Target, an HTH arsR-type domain-containing protein from Candidatus Moranbacteria: MQMLKYLPMFTEQKLMEIKGKFAKNDNRTQLIFEALGDPGRFRIFKLLMDHHELCVTEVAFILDVTVSAVSQQMKILERVGLIERIKMGQMVCYEIKDTEEAKQMMRVLKVDTKVDINNQ

Starting binder, a nanobody (VHH): QVQLVESGGGLVQAGGSLRLSCVVSGSVFNVHYMGWYRQAPGKQRELVAAIRREDRLYYVDSVKGRFTISKDNAKKTVYLQMNSLKPEDTADYFCNLNIRRGGDYDVWGQGTQVTVSS

Co-folded model of the target and the binder:
């Protein structure tokens, strides 16, 4: 059977190159999607898209959740590089970080907000 | 370089008024907020009032209804109108500018003393 002759196969050297490059891939995008996969964090990020900067207490009021819960969720968003902390006296506030990753995520989420589930 | 120069402090009797001014010089970009802090002897510095992005205002509870923060962008000046002053308002008052520079970056003025006599 000559099918193996026509199958595109990488050489062992090429496969080792691919394996090495893949092992060095940063998984930052995957971590960002994991962070935004949580409903609470998703809503927090959407609020920041609309209002540019919000403090932990303001988000807690808007979303009707505890300050502690919001603070923990915002720290996760900060850790993955989507938002940046602003200390204002005793208040802790956040804004969306000025990075390409955060801008790309905002573009994706604006498309999602245009879907009207009541529209037939 | 950014510099902040406060003025308008002084001695006033309880119930009186003062207007603090803070002139901002130099090039300023990416301002998170501008505000006034105060520090009384033996106490920690506390935020008194701030103008946040989109001109949203903050006041510490002890000054609400008595103090008014405002700004004049043309003069690059931030004001703190202090009415119905109390001896508890006695402190060194500092103008503050918070800007983005890899996180929080605070610029401080030298301070102006406010003394409210009973």
């Amino acid at each position: 059977m000559q099918m193996l002759k026509y199958l595109p196969m990488f050489t062992e050297q090429k496969l080792m190159e691919i394996k090495g490059k893949f092992a060095k891939n940063d998984n930052r995008t995957q971590l960002i999607f994991e962070a935004l996969g949580d409903p609470g964090r998703f809503r927090i990020f959407k609020l920041l898209m609309d209002h540019h900067e919000l403090c932990v207490t303001e988000v807690a009021f808007i979303l009707d959740v505890t300050v502690s819960a919001v603070s923990q969720q915002m720290k996760i968003l900060e850790r993955v590089g989507l938002i940046e902390r602003i200390k204002m006296g005793q208040m802790v506030c956040y804004e969306i970080k000025d990075t390409e990753e955060a801008k790309q995520m905002m573009r994706v989420l604006k498309v999602d907000t245009k879907v009207d589930i009541n529209n037939q | 370089q950014v510099q902040l120069v406060e003025s308008g402090g002084g001695l006033v009797q309880a119930g009186g008024s003062l207007r603090l001014s803070c002139v901002v010089s130099g090039s300023v970009f990416n301002v998170h907020y501008m505000g006034w802090y105060r520090q009384a002897p033996g106490k920690q510095r506390e935020l008194v009032a701030a103008i946040r992005r989109e001109d949203r205002l903050y006041y510490v509870d002890s000054v609400k209804g008595r103090f008014t923060i405002s700004k004049d962008n043309a003069k690059k000046t931030v004001y703190l109108q202090m009415n119905s002053l109390k001896p508890e308002d006695t402190a060194d008052y500092f103008c503050n500018l918070n800007i983005r520079r890899g996180g929080d970056y605070d610029v401080w003025g030298q301070g102006t003393q406010v003394t409210v006599s009973s």

The site centres on a target strand running from E84 to M88, followed by G89 in a loop. The target's I86, M88 and nearby M91 offer hydrophobic surface, while its E53, E58, E84 and E95 supply negative charge. The nanobody meets this surface with all three CDR loops and with framework residues Y37 and L47. Numbering is sequential along each chain.

All structures here are computer models, and their effects on binding are predicted rather than measured. Each variant is built on, and compared with, the best design so far, called the incumbent.

How would N98->F/R100->N change the binder's engagement with the target?

Prediction: It leaves engagement about the same, so the starting design stays. In CDR3, N98 only grazes the target's I86 and K87, whereas phenylalanine rests against I86. R100 forms salt bridges with target E84 and E95, which asparagine replaces with a hydrogen bond to E84. Added packing may offset lost charge pairing, or neither may matter much.

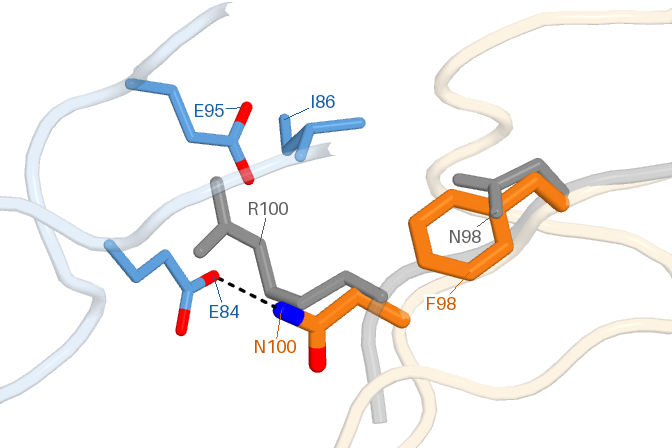
N98->F/R100->N near target E84, I86 and E95, with the old binder laid onto the new pose, old side chains gray, new ones orange and target residues blue. These views use one predicted model apiece and draw its polar contacts as dashes; only those that persist from model to model count as bonds in the text.

Is R52->N/Y58->F bad news for binding?

Prediction: Yes, modelled binding suffers, and the variant is dropped. In the incumbent's CDR2, R52 pairs with target E53 and E58 and lies against M88, while Y58 touches target M88 and M91. The variant cannot be placed reliably, so its contacts are unknown. Trading a long cation for a short neutral amide seems a likelier cause than removing a hydroxyl.

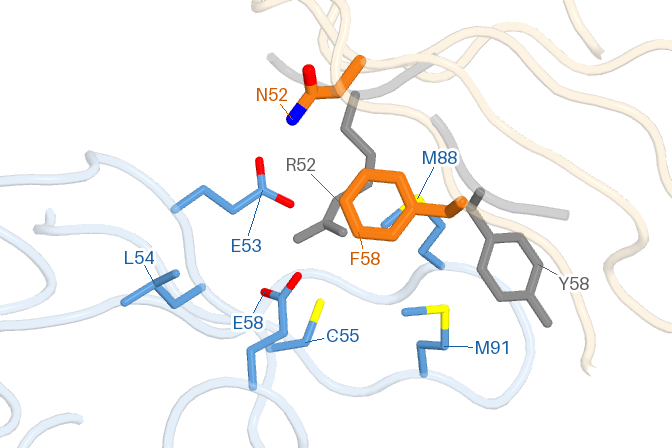
R52->N/Y58->F, with target E53, E58, M88 and M91.

What does R52->G/R56->K do to the interaction with the target?

Prediction: It loosens the computed interaction, and the incumbent stands. Both CDR2 arginines form salt bridges to target E53, and R56 also hydrogen-bonds to that residue's backbone. Lysine keeps a charge, but glycine has no side chain to offer. No dependable pose emerges, though a second setback involving R52 suggests that this arginine matters.

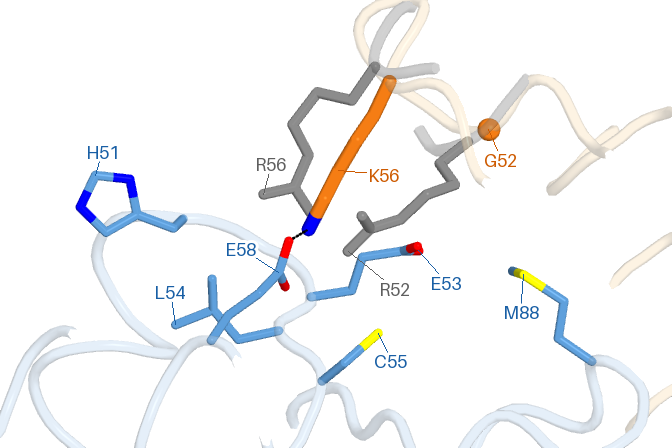
R52->G/R56->K beside target E53, E58 and M88.

Should we expect H32->N/D104->S to leave binding intact, or change it?

Prediction: Change it, for the better, and this variant becomes the incumbent. In CDR1, asparagine keeps histidine's packing against target I86 but loses its hydrogen bond to E95. In CDR3, D104 lies against target I86 and K87 and bonds to the K87 backbone, whereas serine merely brushes the strand. These thinner contacts do not explain the gain. One possibility is that removing a carboxylate eases repulsion from an acidic surface.

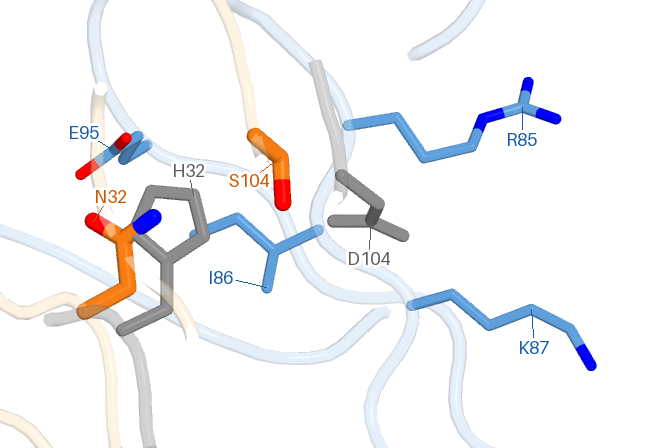
H32->N/D104->S, with target R85, I86, K87 and E95.

How would Y33->V/Y58->W alter engagement with the target?

Prediction: It greatly weakens engagement, and neither substitution is kept. Y33 in CDR1 covers target I86 and M88 and hydrogen-bonds to the K87 backbone, while Y58 touches target M91. Valine lacks tyrosine's reach, and tryptophan needs more room. Either could disturb the fit, but there is no trustworthy pose to tell us which.

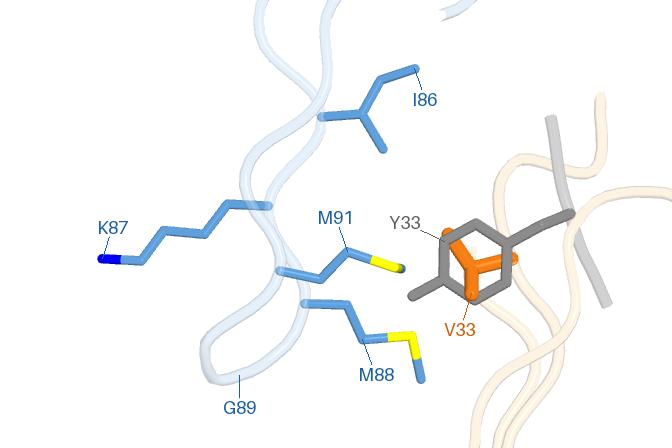
Y33->V near target I86, K87 and M88.

Does N32->R/Y58->F spell trouble for binding?

Prediction: No, good news: expected binding rises, and both substitutions carry forward. R32 retains the packing against target I86 and adds salt bridges to E84 and E95. F58 touches target M91 just as tyrosine does, and binder E54 gains contact with target H52. Arginine plausibly suits a hydrophobic patch bordered by acids, with its long stem and charged tip, although its contribution is not isolated.

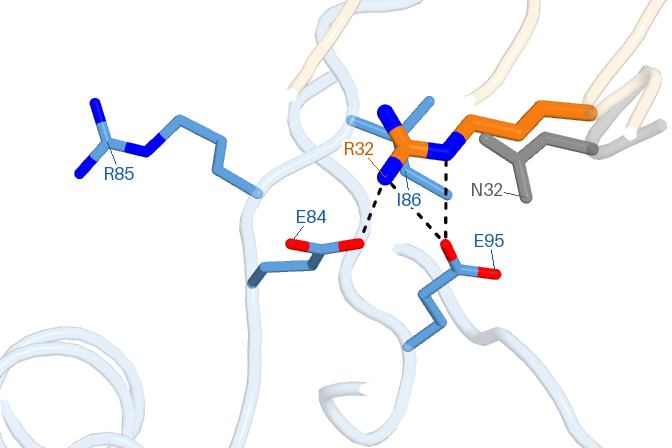
N32->R among target E84, I86 and E95.

What happens to the interaction with R32->Q/R52->K?

Prediction: It loosens sharply, so the incumbent remains. Q32 has only a hydrogen bond to target E95 in place of arginine's salt bridges and I86 packing, and binder Y33 also loses touch with target I86. K52 preserves arginine's contacts with target E53, E58 and M88. The clearest losses are thus in CDR1, but lysine may also be a poorer substitute than its contacts suggest.

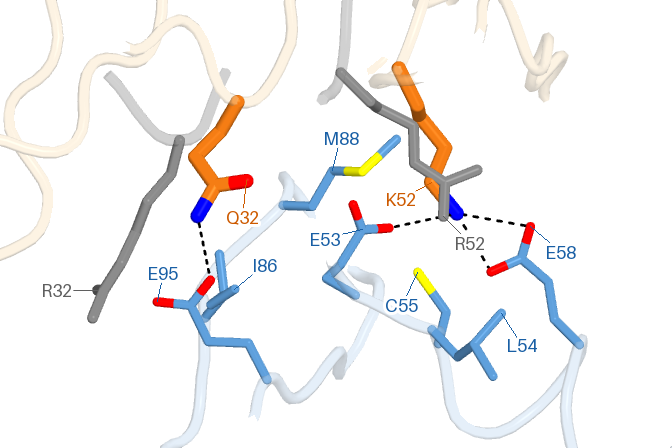
R32->Q/R52->K, with target E53, E58, I86, M88 and E95.

Should we expect Y33->L/R100->G to preserve binding, or change it?

Prediction: Leave it roughly intact, which is not enough to replace the incumbent. Leucine still meets target M88 but gives up I86 and the bond to the K87 backbone. G100 makes no lasting contact, where arginine pairs with target E84, E95 and D98 and bonds to the I96 backbone. New CDR2 contacts, including a salt bridge from binder R53 to target E53, may compensate. R100 appears less important than its contacts imply.

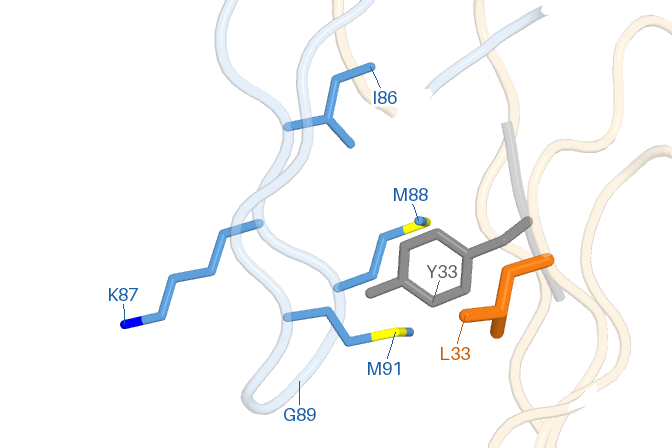
Y33->L beside target I86, K87 and M88.

How would Y33->D/R100->N affect engagement?

Prediction: It weakens engagement severely, and the variant is set aside. The same tyrosine packing and arginine salt bridges are at stake, but this time no credible pose is found. Since R100->N is tolerated in an earlier pairing, suspicion falls on aspartate, which would put a charge against the target's hydrophobic I86 and M88.

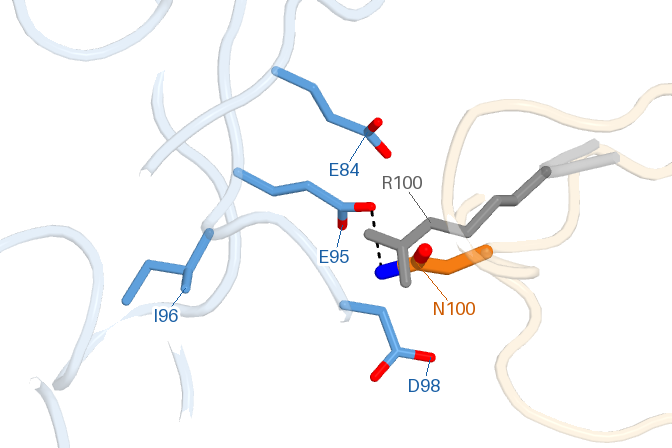
R100->N, with target E84, E95, I96 and D98.

Is R53->K/E54->R bad news for binding?

Prediction: No, modelled binding improves, giving a new incumbent. In CDR2, K53 keeps the salt bridge to target E95 while shedding arginine's packing against target E53. R54, like the glutamate it replaces, touches and hydrogen-bonds to target H52. Elsewhere, binder R32 gains a bond to the target's R85 backbone, and R100 loses its bond to target I96. Extra positive charge or a subtly better fit may help, but the contacts single out neither substitution.

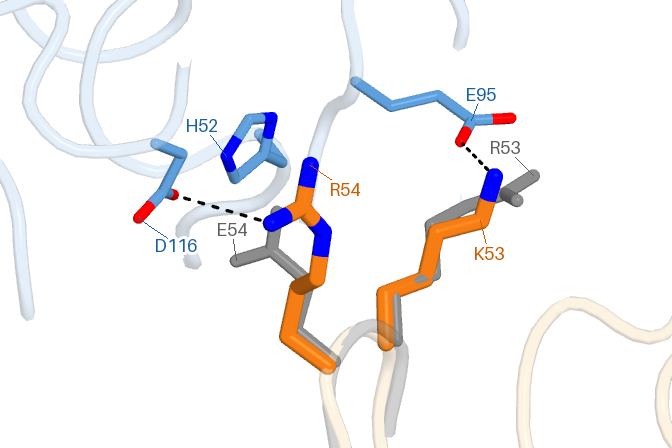
R53->K/E54->R near target H52, E95 and D116, with the old binder laid onto the new pose.

What does R32->N/Y33->H do to the interaction?

Prediction: Nothing notable; the computed interaction holds, and so does the incumbent. N32 stays against target I86 but loses the E84 salt bridge and the R85 backbone bond. H33 lets go of target I86 while keeping M88 and the K87 backbone bond. Binder R100 now bonds to the target's R85 backbone and F58 reaches target M88, which may explain why R32 can be spared here.

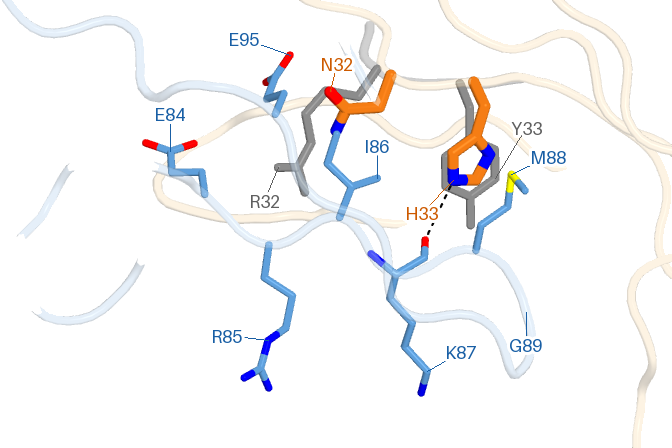
R32->N/Y33->H along target E84 to G89.

Should we expect R32->K/Y33->I to leave binding as it is, or change it?

Prediction: Change it, for the worse, and the variant is discarded. K32 still touches target I86 but pairs with E95 instead of E84 and loses the R85 backbone bond. I33 covers target I86 and M88, yet its side chain cannot bond to K87. Losing these holds on the strand's backbone together may cost more than new packing elsewhere returns.

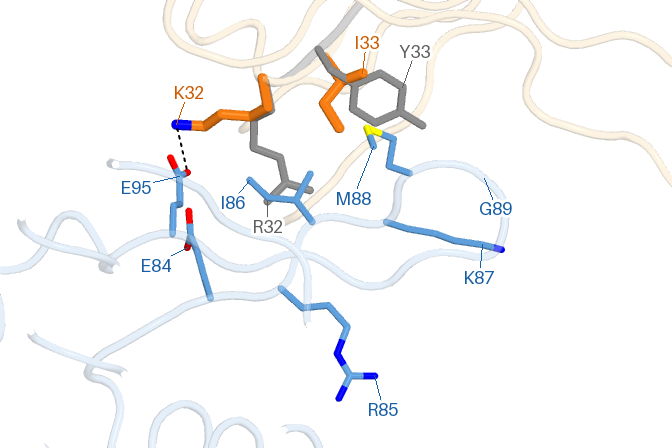
R32->K/Y33->I, with target E84, R85, I86, K87 and E95.

How would Y33->F/R52->M change the binder's hold on the target?

Prediction: It weakens that hold, leaving the incumbent in place. Phenylalanine lies across target I86, K87 and M88, without tyrosine's hydrogen bond. Methionine touches target E53, M88 and C93 but cannot reproduce arginine's salt bridges to E53 and E58. Hydrophobic contact seems a poor replacement for charge at binder position 52.

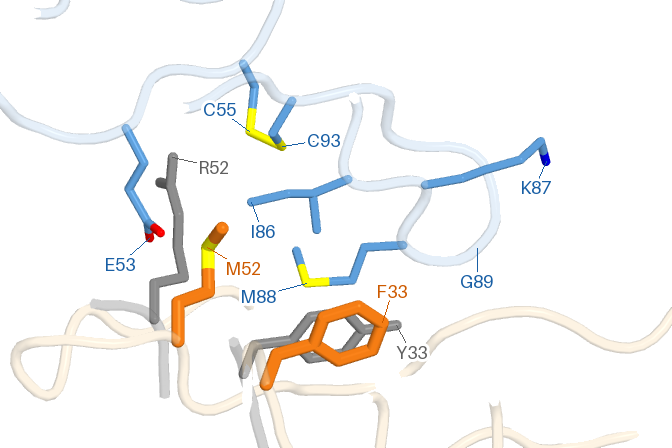
Y33->F/R52->M near target E53, I86, M88 and C93.

Is Y33->F/R54->E a problem for binding?

Prediction: No, the news is neutral, and the incumbent is retained. F33 again trades the backbone bond for packing along the strand. E54 still touches target H52, though without a hydrogen bond, and binder R32 loses its bond to target R85. Neither the tyrosine hydroxyl nor the positive charge at 54 looks essential. Because the previous variant also contains Y33->F, this result points to R52->M as the likely liability there.

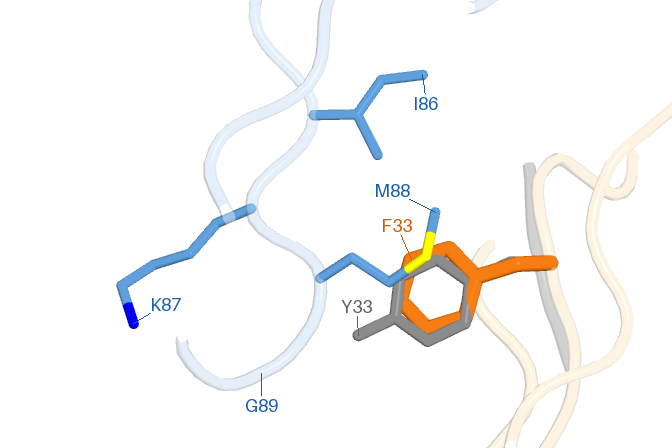
Y33->F beside target I86, K87, M88 and G89.

What does R32->E/Y33->L do to the interaction with the target?

Prediction: It loosens the interaction drastically, and neither substitution survives. E32 loses arginine's contacts with target E84, R85 and I86 and brings a negative charge close to E95, while L33 retains only target M88. The pose shifts, and binder R52 loses its salt bridge to target E58. As Y33->L is tolerated in another pairing, charge repulsion is the more plausible cause.

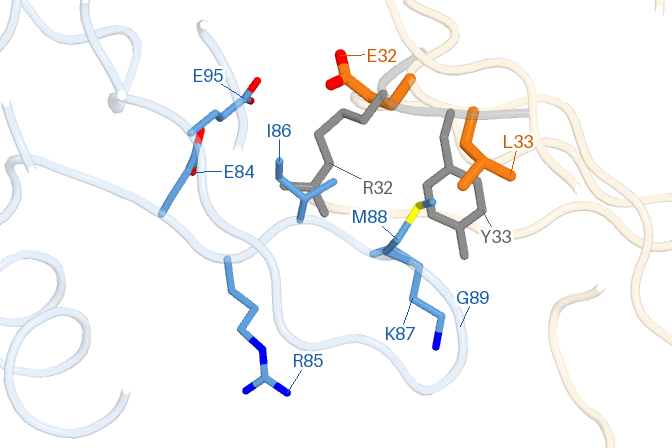
R32->E/Y33->L, with target E84, I86, M88 and E95.

Should we expect Y33->W/A50->Y to leave binding intact, or change it?

Prediction: Change it, much for the worse, so the incumbent stays. W33 spreads over target I86, K87 and M88 but lacks the backbone bond. In CDR2, Y50 presses against target M88, which alanine hardly reaches. Amid other rearrangements, binder K53 loses its salt bridge to target E95, and R32 its bond to target R85. Two enlarged side chains around the same methionine may crowd the interface.

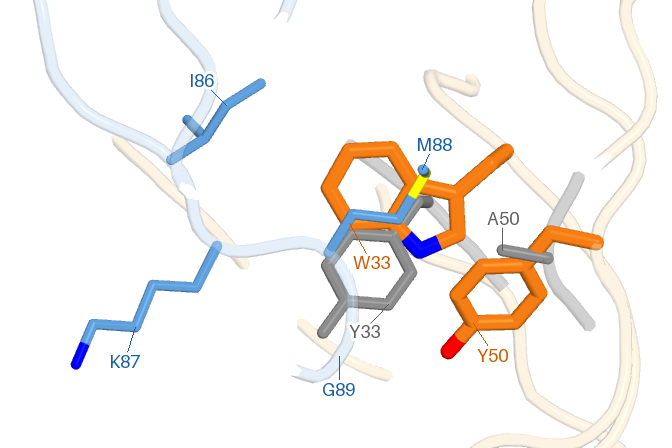
Y33->W/A50->Y around target I86, K87 and M88.

How would Y33->N/K53->R change engagement?

Prediction: It weakens engagement, and the variant is not adopted. N33 touches target M88 but loses I86 and the K87 backbone bond. R53 keeps the salt bridge to target E95 and regains contact with target E53. A small polar residue at 33 probably covers the hydrophobic patch poorly, though undoing the earlier lysine substitution may also contribute.

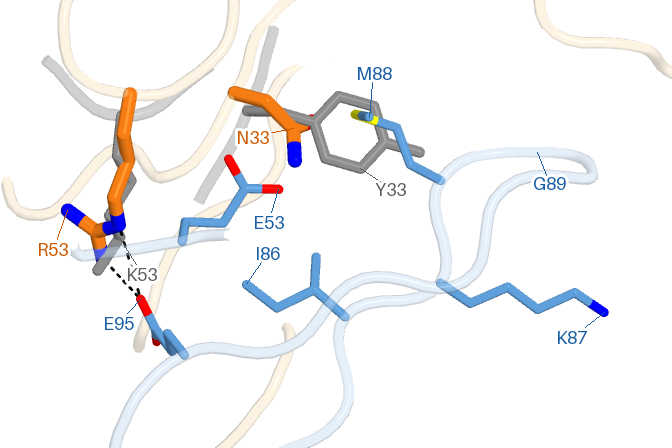
Y33->N/K53->R, with target E53, I86, K87, M88 and E95.

The best design overall therefore carries H32->R/R53->K/E54->R/Y58->F/D104->S. It is predicted to bind far better than the starting nanobody, with moderate confidence in the modelled interface.

Final sequence: QVQLVESGGGLVQAGGSLRLSCVVSGSVFNVRYMGWYRQAPGKQRELVAAIRKRDRLFYVDSVKGRFTISKDNAKKTVYLQMNSLKPEDTADYFCNLNIRRGGSYDVWGQGTQVTVSS

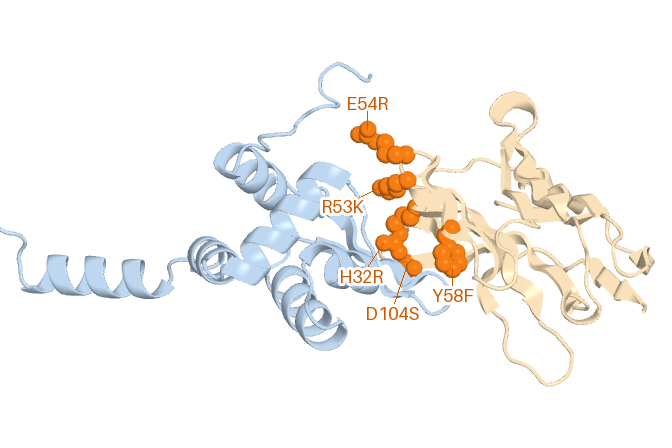
The whole final complex, with the target pale blue, the binder pale orange and side chains that differ from the start as orange spheres.

What, then, does this target want? The predictions favor a binder that covers the target's I86 and M88 and places positive charges by the surrounding glutamates. At binder position 33 they favor a medium-sized ring. Tyrosine both packs and bonds to the strand's backbone, while phenylalanine, histidine and even leucine are tolerated in some pairings. Binder F58 covers target M91, and framework Y37 and L47, never varied, sit against the target's M88 and G89 region.

Among the charges, the strongest case is for arginine at binder position 52, facing target E53 and E58 alongside binder R56: every variant that replaces it fares worse, although none replaces it alone. The favored design also has arginine at 32 near target E84, lysine at 53 near target E95, and a small neutral serine at 104. Asparagine can serve at 32, and binder positions 54 and 100 appear more forgiving.

The predictions argue against acidic residues at binder positions 32 and 33, small or beta-branched residues at 33, and added bulk at 33 and 50 together. Since every variant changes two residues, each of these preferences remains an inference from paired substitutions.